Our target was the HTH-type transcriptional repressor ComR, with this sequence: MAERGRPRNFDRAQALQKAMEVFWSKGYEAASLAELTEAMGINSPSLYGAFGSKEELFKEAVELYRDTAGGASRRALQDAATAREGIQAMLMAAADRFTSPGTPPGCMIVLGAPSGSVNHASVGGFLCDSRREMQARIQARLSAGVASGELPATTDTKSLAAFYTTVLHGMSIQARDGANRKTLQSVARQAMCAWDALTGSGPPSGVPPGPARS

The starting design was a minibinder of 67 residues: QEPLIAAILKADPDDLAYILLAFALYIKDKKIAKEFKKAFKKFKGKKITKKDKEEIRKLLKKGAKAQ

The site lay on target helices and had two characters. One part was crowded with charge: the target's R66, R74, R132, R137 and K158, along with its acidic D129 and E133. The other was an uncharged stretch running through target Q139, A140, S143, A144 and A147. The binder laid its second helix along the charged part and rested its first helix against the uncharged one.

All the structures were modelled, and every effect on binding came from a computed score of the interface, not from an experiment. Each trial made an edit to the best design so far and was compared with that design.

We began with D15L, in the binder's second helix, and predicted affinity fell. D15 had formed salt bridges with target R132 and K158, and with leucine there the binder could not be placed reliably. Taking an acid away from these basic partners was the likely cost, and the starting design stayed.

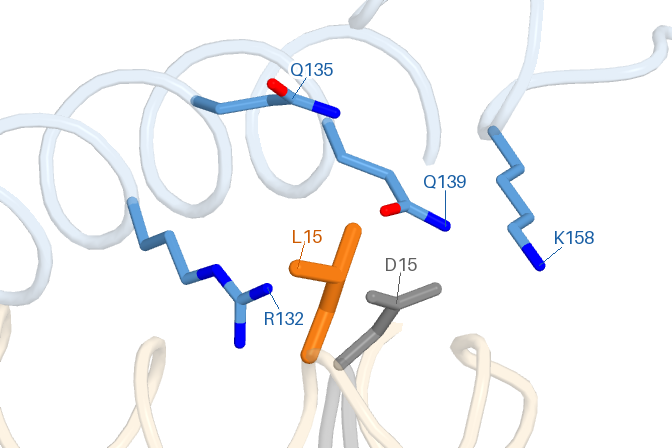
D15L is shown with the old side chain in gray, the new one in orange, and target R132, Q135, Q139 and K158 in blue. Only one of the repeated predictions is pictured each time, with dashes for its possible hydrogen bonds; the text goes by what most predictions agree on, which may be fewer bonds.

A22E, further along that helix, was disfavored by the calculation. A22 had nestled against target E133 and R137, with a backbone hydrogen bond to R137. The variant gave no trustworthy model of the complex, but a glutamate was plausibly too long for the space, and it would have brought negative charge close to target E133.

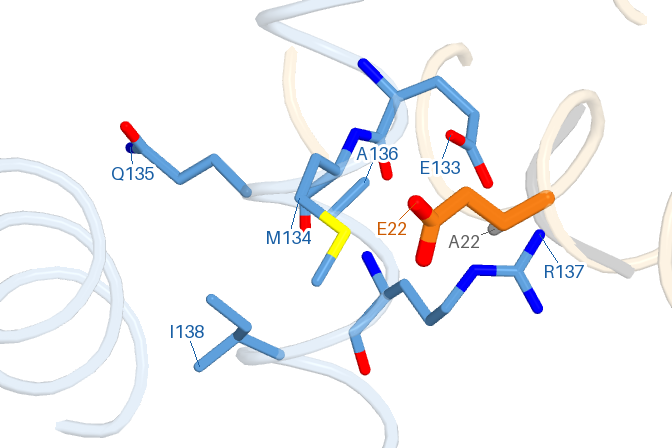
A22E is laid onto the earlier design's pose, beside target E133, M134, Q135, A136, R137 and I138.

Next came L21P, and the predicted effect was negative. L21 had leaned on target E133, whereas the proline variant's position on the target was uncertain. Proline lacks the backbone hydrogen that a helix relies on, so it may have distorted the binder's main contact helix.

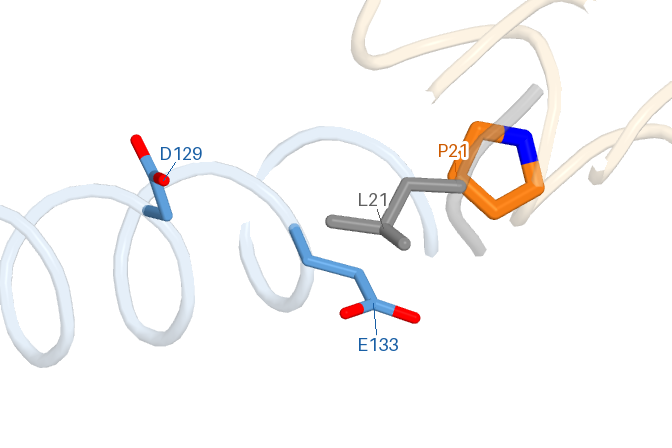
L21P appears with target D129 and E133.

With A11F, in the loop after the binder's first helix, predicted affinity rose. The alanine had only grazed target Q139, while the ring lay against both Q139 and S143, apparently covering surface that a methyl group could not reach. Elsewhere, binder Y18 gained contact with target E133 and binder F40 with target D129, while binder P3 lost target A147. The edit was carried forward.

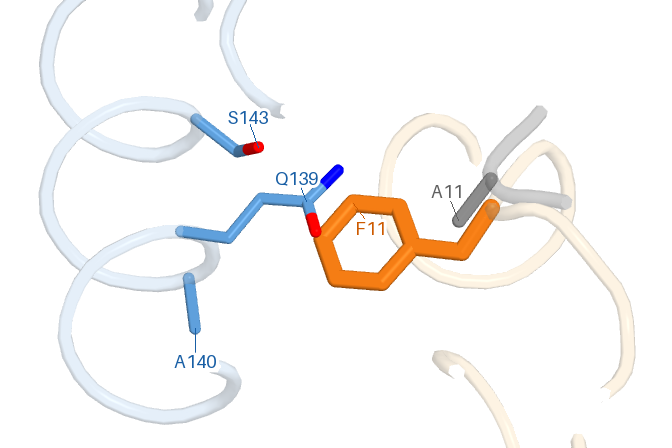
A11F is drawn with target Q139, A140 and S143.

At the same position, F11D was inferior by the score. The ring's contacts with target Q139 and S143 gave way to a complex that could not be modelled with confidence. A short, charged side chain probably made a poor cover for this uncharged surface, since shedding its water is costly without a countercharge.

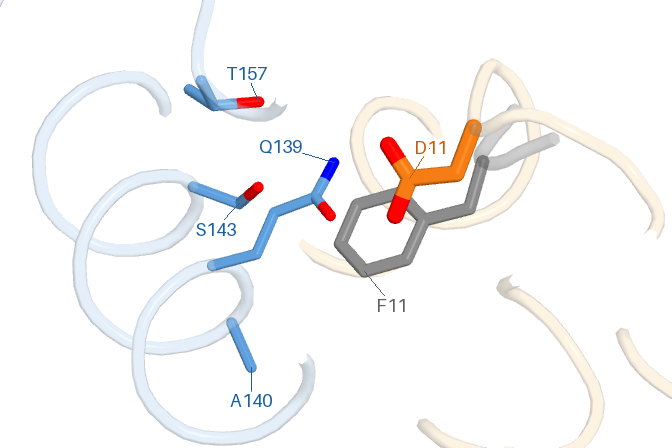
F11D is shown near target Q139, A140, S143 and T157.

Back in the second helix, I19T was favored by the calculation. The isoleucine had sat against target A136, which the smaller threonine hardly reached. Meanwhile the salt bridge from binder D14 to target R132, seen in the starting design, reappeared. The helix may have settled a little differently, though the local contacts alone did not explain the gain. T19 joined F11 in the best design so far.

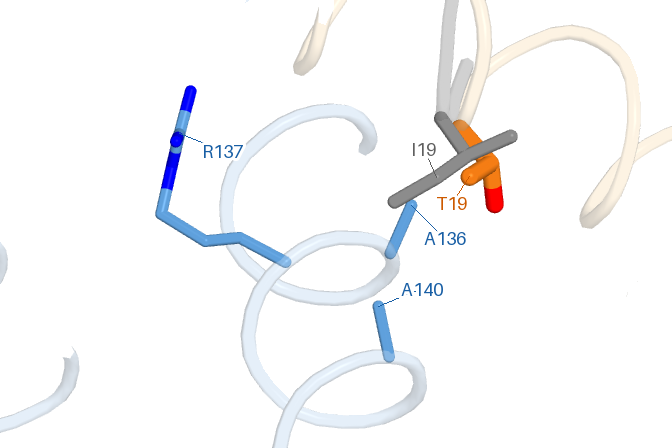
I19T appears alongside target A136, R137 and A140.

The edit F11L sent predicted affinity sharply down. Phenylalanine had covered target Q139 and S143, but leucine yielded no dependable arrangement of the two proteins. Since both are hydrophobic, greasiness alone seemed insufficient, and the ring's size or flat shape probably mattered.

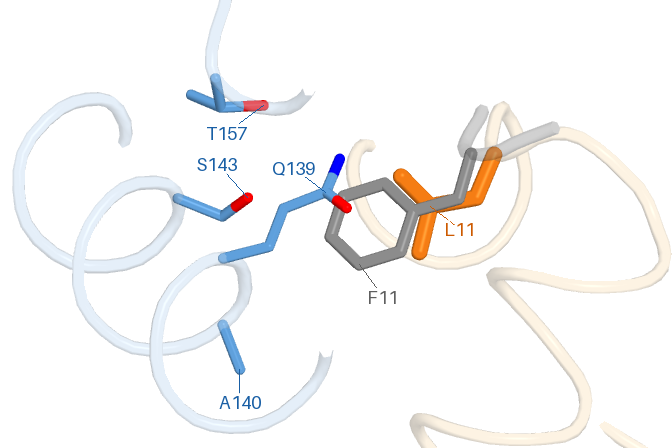
F11L is drawn against target Q139, A140, S143 and T157.

One residue along the loop, D12W was expected to hurt a great deal. D12 had made a salt bridge with target K158, and the tryptophan variant could not be positioned with any certainty. The lost charge pair, the added bulk or a change in the loop's shape could each have been responsible.

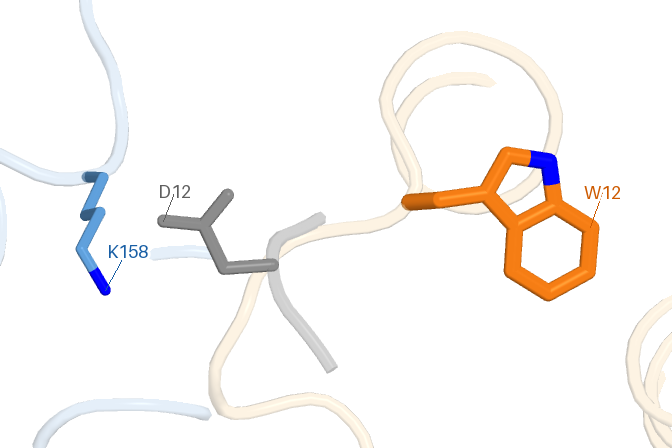
D12W is superimposed on the earlier design's pose, next to target K158.

Then came Y26D, in the second helix, and predicted affinity rose steeply. In the best design so far, the tyrosine had rested against target R74 and R137. Aspartate formed salt bridges with those same arginines and a hydrogen bond to target Q78. This basic corner evidently suited an opposite charge better than a neutral ring. D26 was carried forward with F11 and T19.

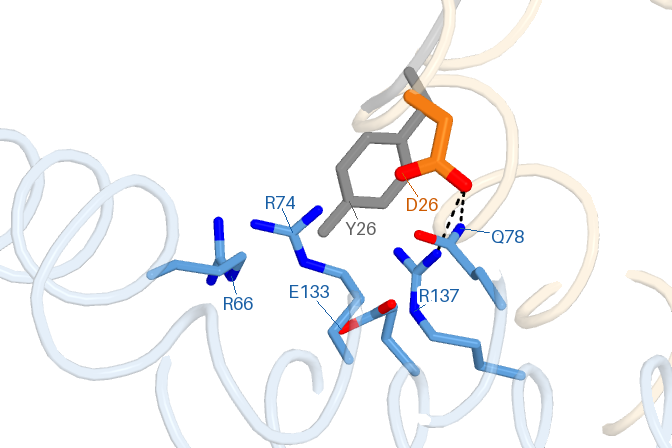
Y26D is shown among target R66, R74, Q78, E133 and R137.

For Y18E, in the same helix, the predicted effect was strongly negative. The tyrosine had spread across target D129, R132 and E133 and made a hydrogen bond to D129. Glutamate still touched target R132 and found a hydrogen bond to the backbone of E133, but it put its negative charge close to D129. Repulsion probably compounded the loss of the ring's broad contact.

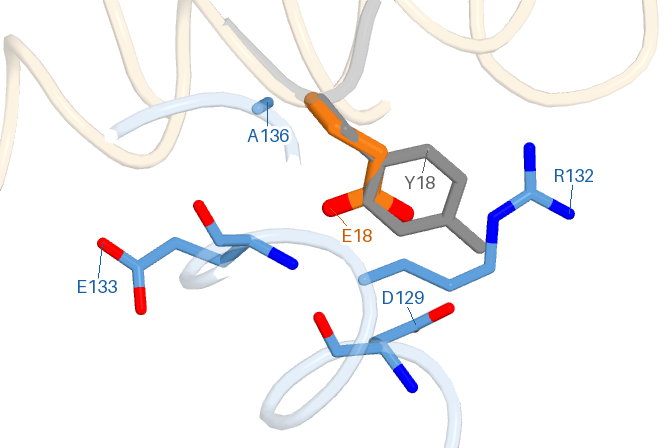
Y18E appears with target D129, R132, E133 and A136.

In the loop, F11E was heavily disfavored by the calculation. By now the ring lay across target Q139, A140 and S143, and glutamate held on to Q139 alone. Binder P3 regained its contact with target A147, but that apparently did little to offset the surface left uncovered.

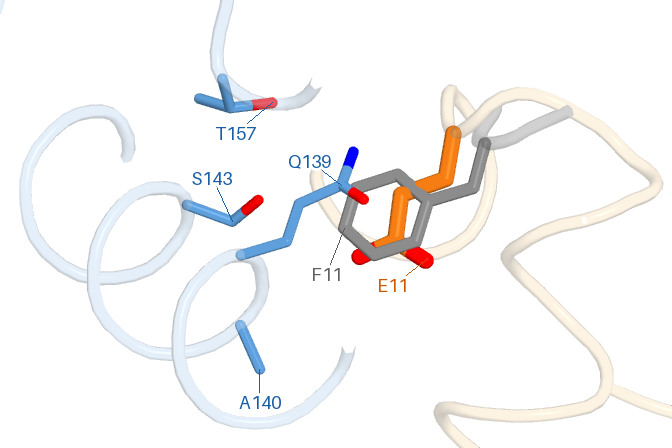
F11E is pictured beside target Q139, A140, S143 and T157.

With D26N, predicted affinity fell. Asparagine made hydrogen bonds to target Q78 and R137, but the salt bridges to R74 and R137 were gone. Because asparagine and aspartate are so close in size and shape, this comparison pointed to the charge itself as the useful feature.

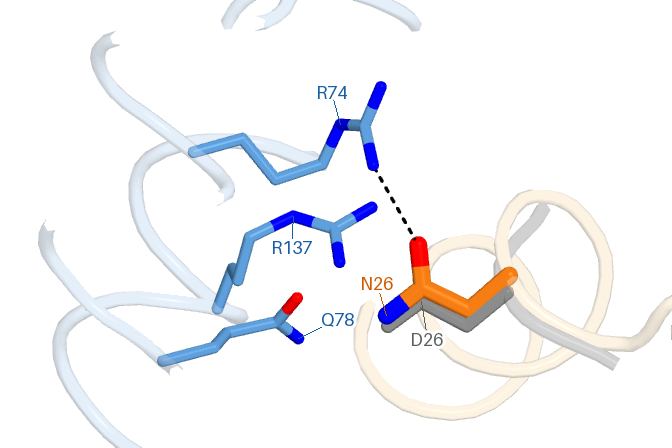
D26N is drawn with target R74, Q78 and R137.

F11A, which restored the starting residue, was far inferior by the score. In place of the ring's contacts with target Q139, A140 and S143, alanine just brushed Q139. Binder A7 took over from L4 against target S143, and binder D14 lost its salt bridge to target R132. The ring therefore seemed to matter even with T19 and D26 present.

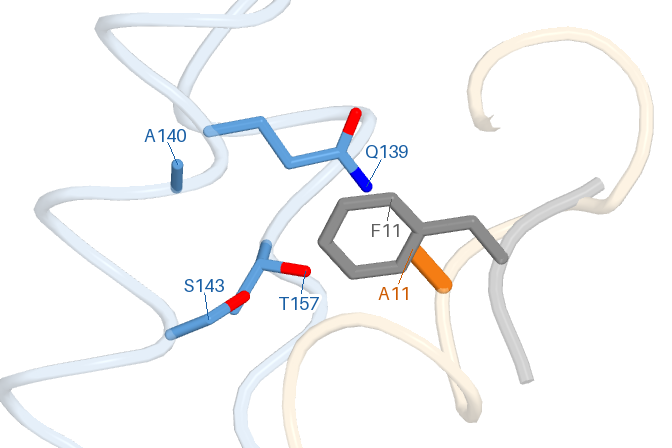
F11A is shown facing target Q139, A140, S143 and T157.

The calculation disfavored D26S. Serine offered a hydrogen bond to target R137, but gave up aspartate's salt bridges and its bond to target Q78. As with asparagine, a neutral polar group appeared unable to stand in for an acid beside these arginines.

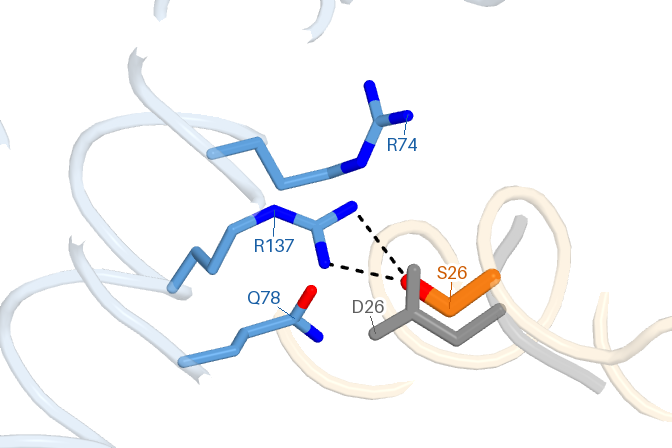
D26S appears near target R74, Q78 and R137.

L21R left predicted affinity about where it was. Leucine had simply touched target E133. Arginine made a salt bridge with it, lay against target D129 and formed a hydrogen bond to target S130. However, it also approached the positive charge of target R66, and binder A22 and L25 lost contact with target E133. The gains and losses may have cancelled, and L21 was retained.

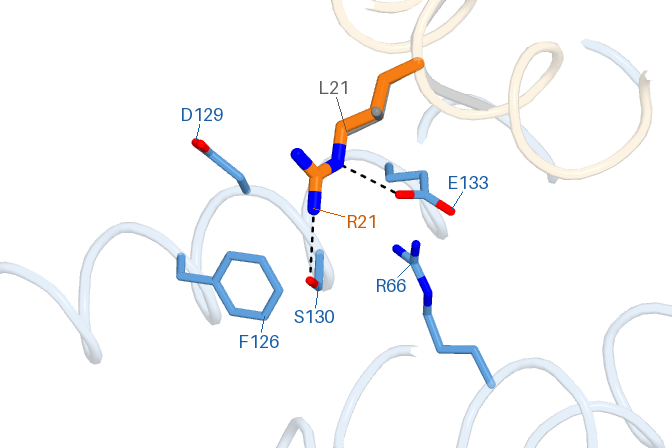
L21R is drawn among target R66, F126, D129, S130 and E133.

The edit Y18D was expected to hurt. Aspartate stayed against target R132 and formed a salt bridge with it, but the tyrosine's contacts with target D129 and E133 vanished. A new charge pair was seemingly worth less than the ring and its hydrogen bond. The penalty was milder than for glutamate, perhaps because the shorter acid kept its charge further from target D129.

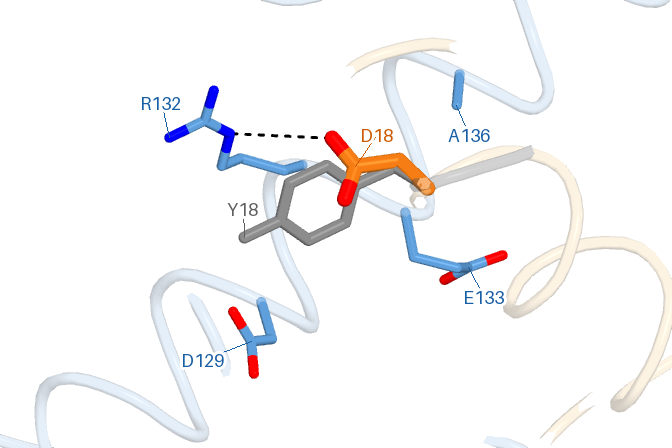
Y18D is shown with target D129, R132, E133 and A136.

D14G, early in the second helix, was roughly neutral by the score. Aspartate had lain against target R132 in a salt bridge, and glycine scarcely made contact. That bridge apparently contributed little, which also cautioned against using it to explain the effect of I19T. D14 stayed.

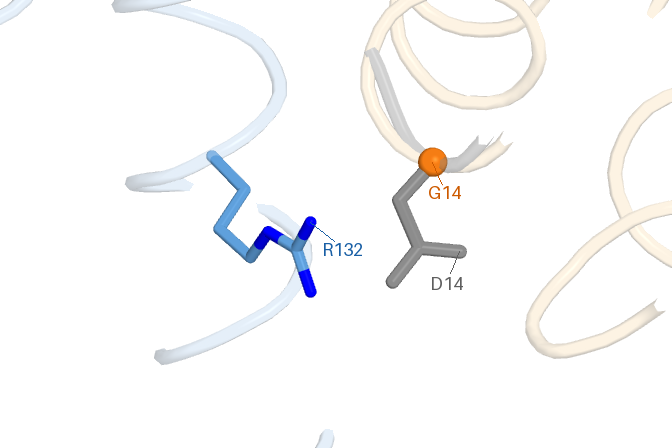
D14G is pictured next to target R132.

In the first helix, L4F had essentially no predicted effect. Leucine had touched target S143 and A144, and phenylalanine kept those contacts while extending to target A140. Leucine seemed to supply enough hydrophobic cover already, and the edit was not kept.

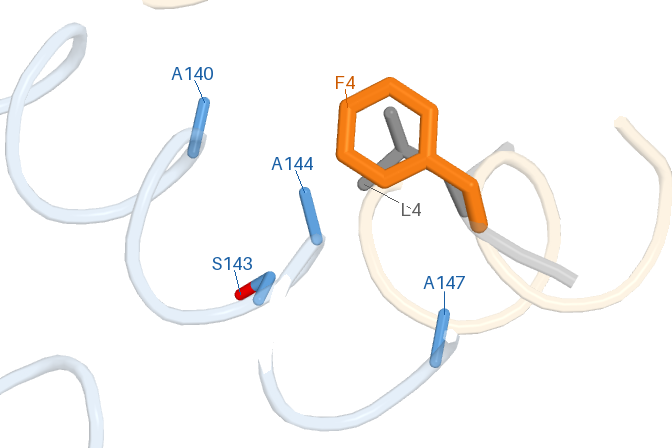
L4F appears with target A140, S143, A144 and A147.

The best design overall thus carried A11F, I19T and Y26D. It was far superior to the start by the score, and its interface was modelled with confidence. Its sequence was: QEPLIAAILKFDPDDLAYTLLAFALDIKDKKIAKEFKKAFKKFKGKKITKKDKEEIRKLLKKGAKAQ

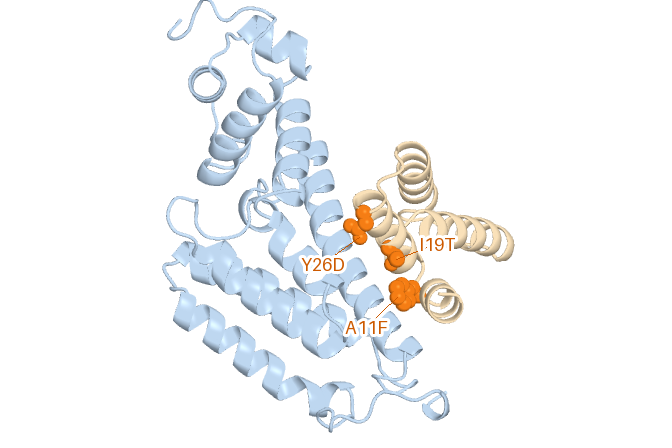
The whole final complex is shown with the target in pale blue, the binder in pale orange, and the side chains from A11F, I19T and Y26D as orange spheres.

So what did this target want from a binder? The predictions favored aromatic rings at binder positions 11 and 18: phenylalanine over the target's uncharged Q139, A140 and S143, and tyrosine across its D129, R132 and E133. They favored aspartate at binder position 26, facing target R74 and R137, and at positions 12 and 15, facing target K158. Along the binder's second helix they preferred threonine to isoleucine at 19, and alanine to glutamate at 22. Binder positions 4, 14 and 21 each tolerated a substitution without gaining from it.

The predictions argued against trading the ring at 11 for leucine, alanine or an acid, against neutral replacements for the aspartates at 12, 15 and 26, and against proline at 21. Although the site was rich in arginine, they also disfavored acids at 18 and 22, opposite the target's own D129 and E133. Added negative charge was favored where the partners were basic or neutral, at binder position 26.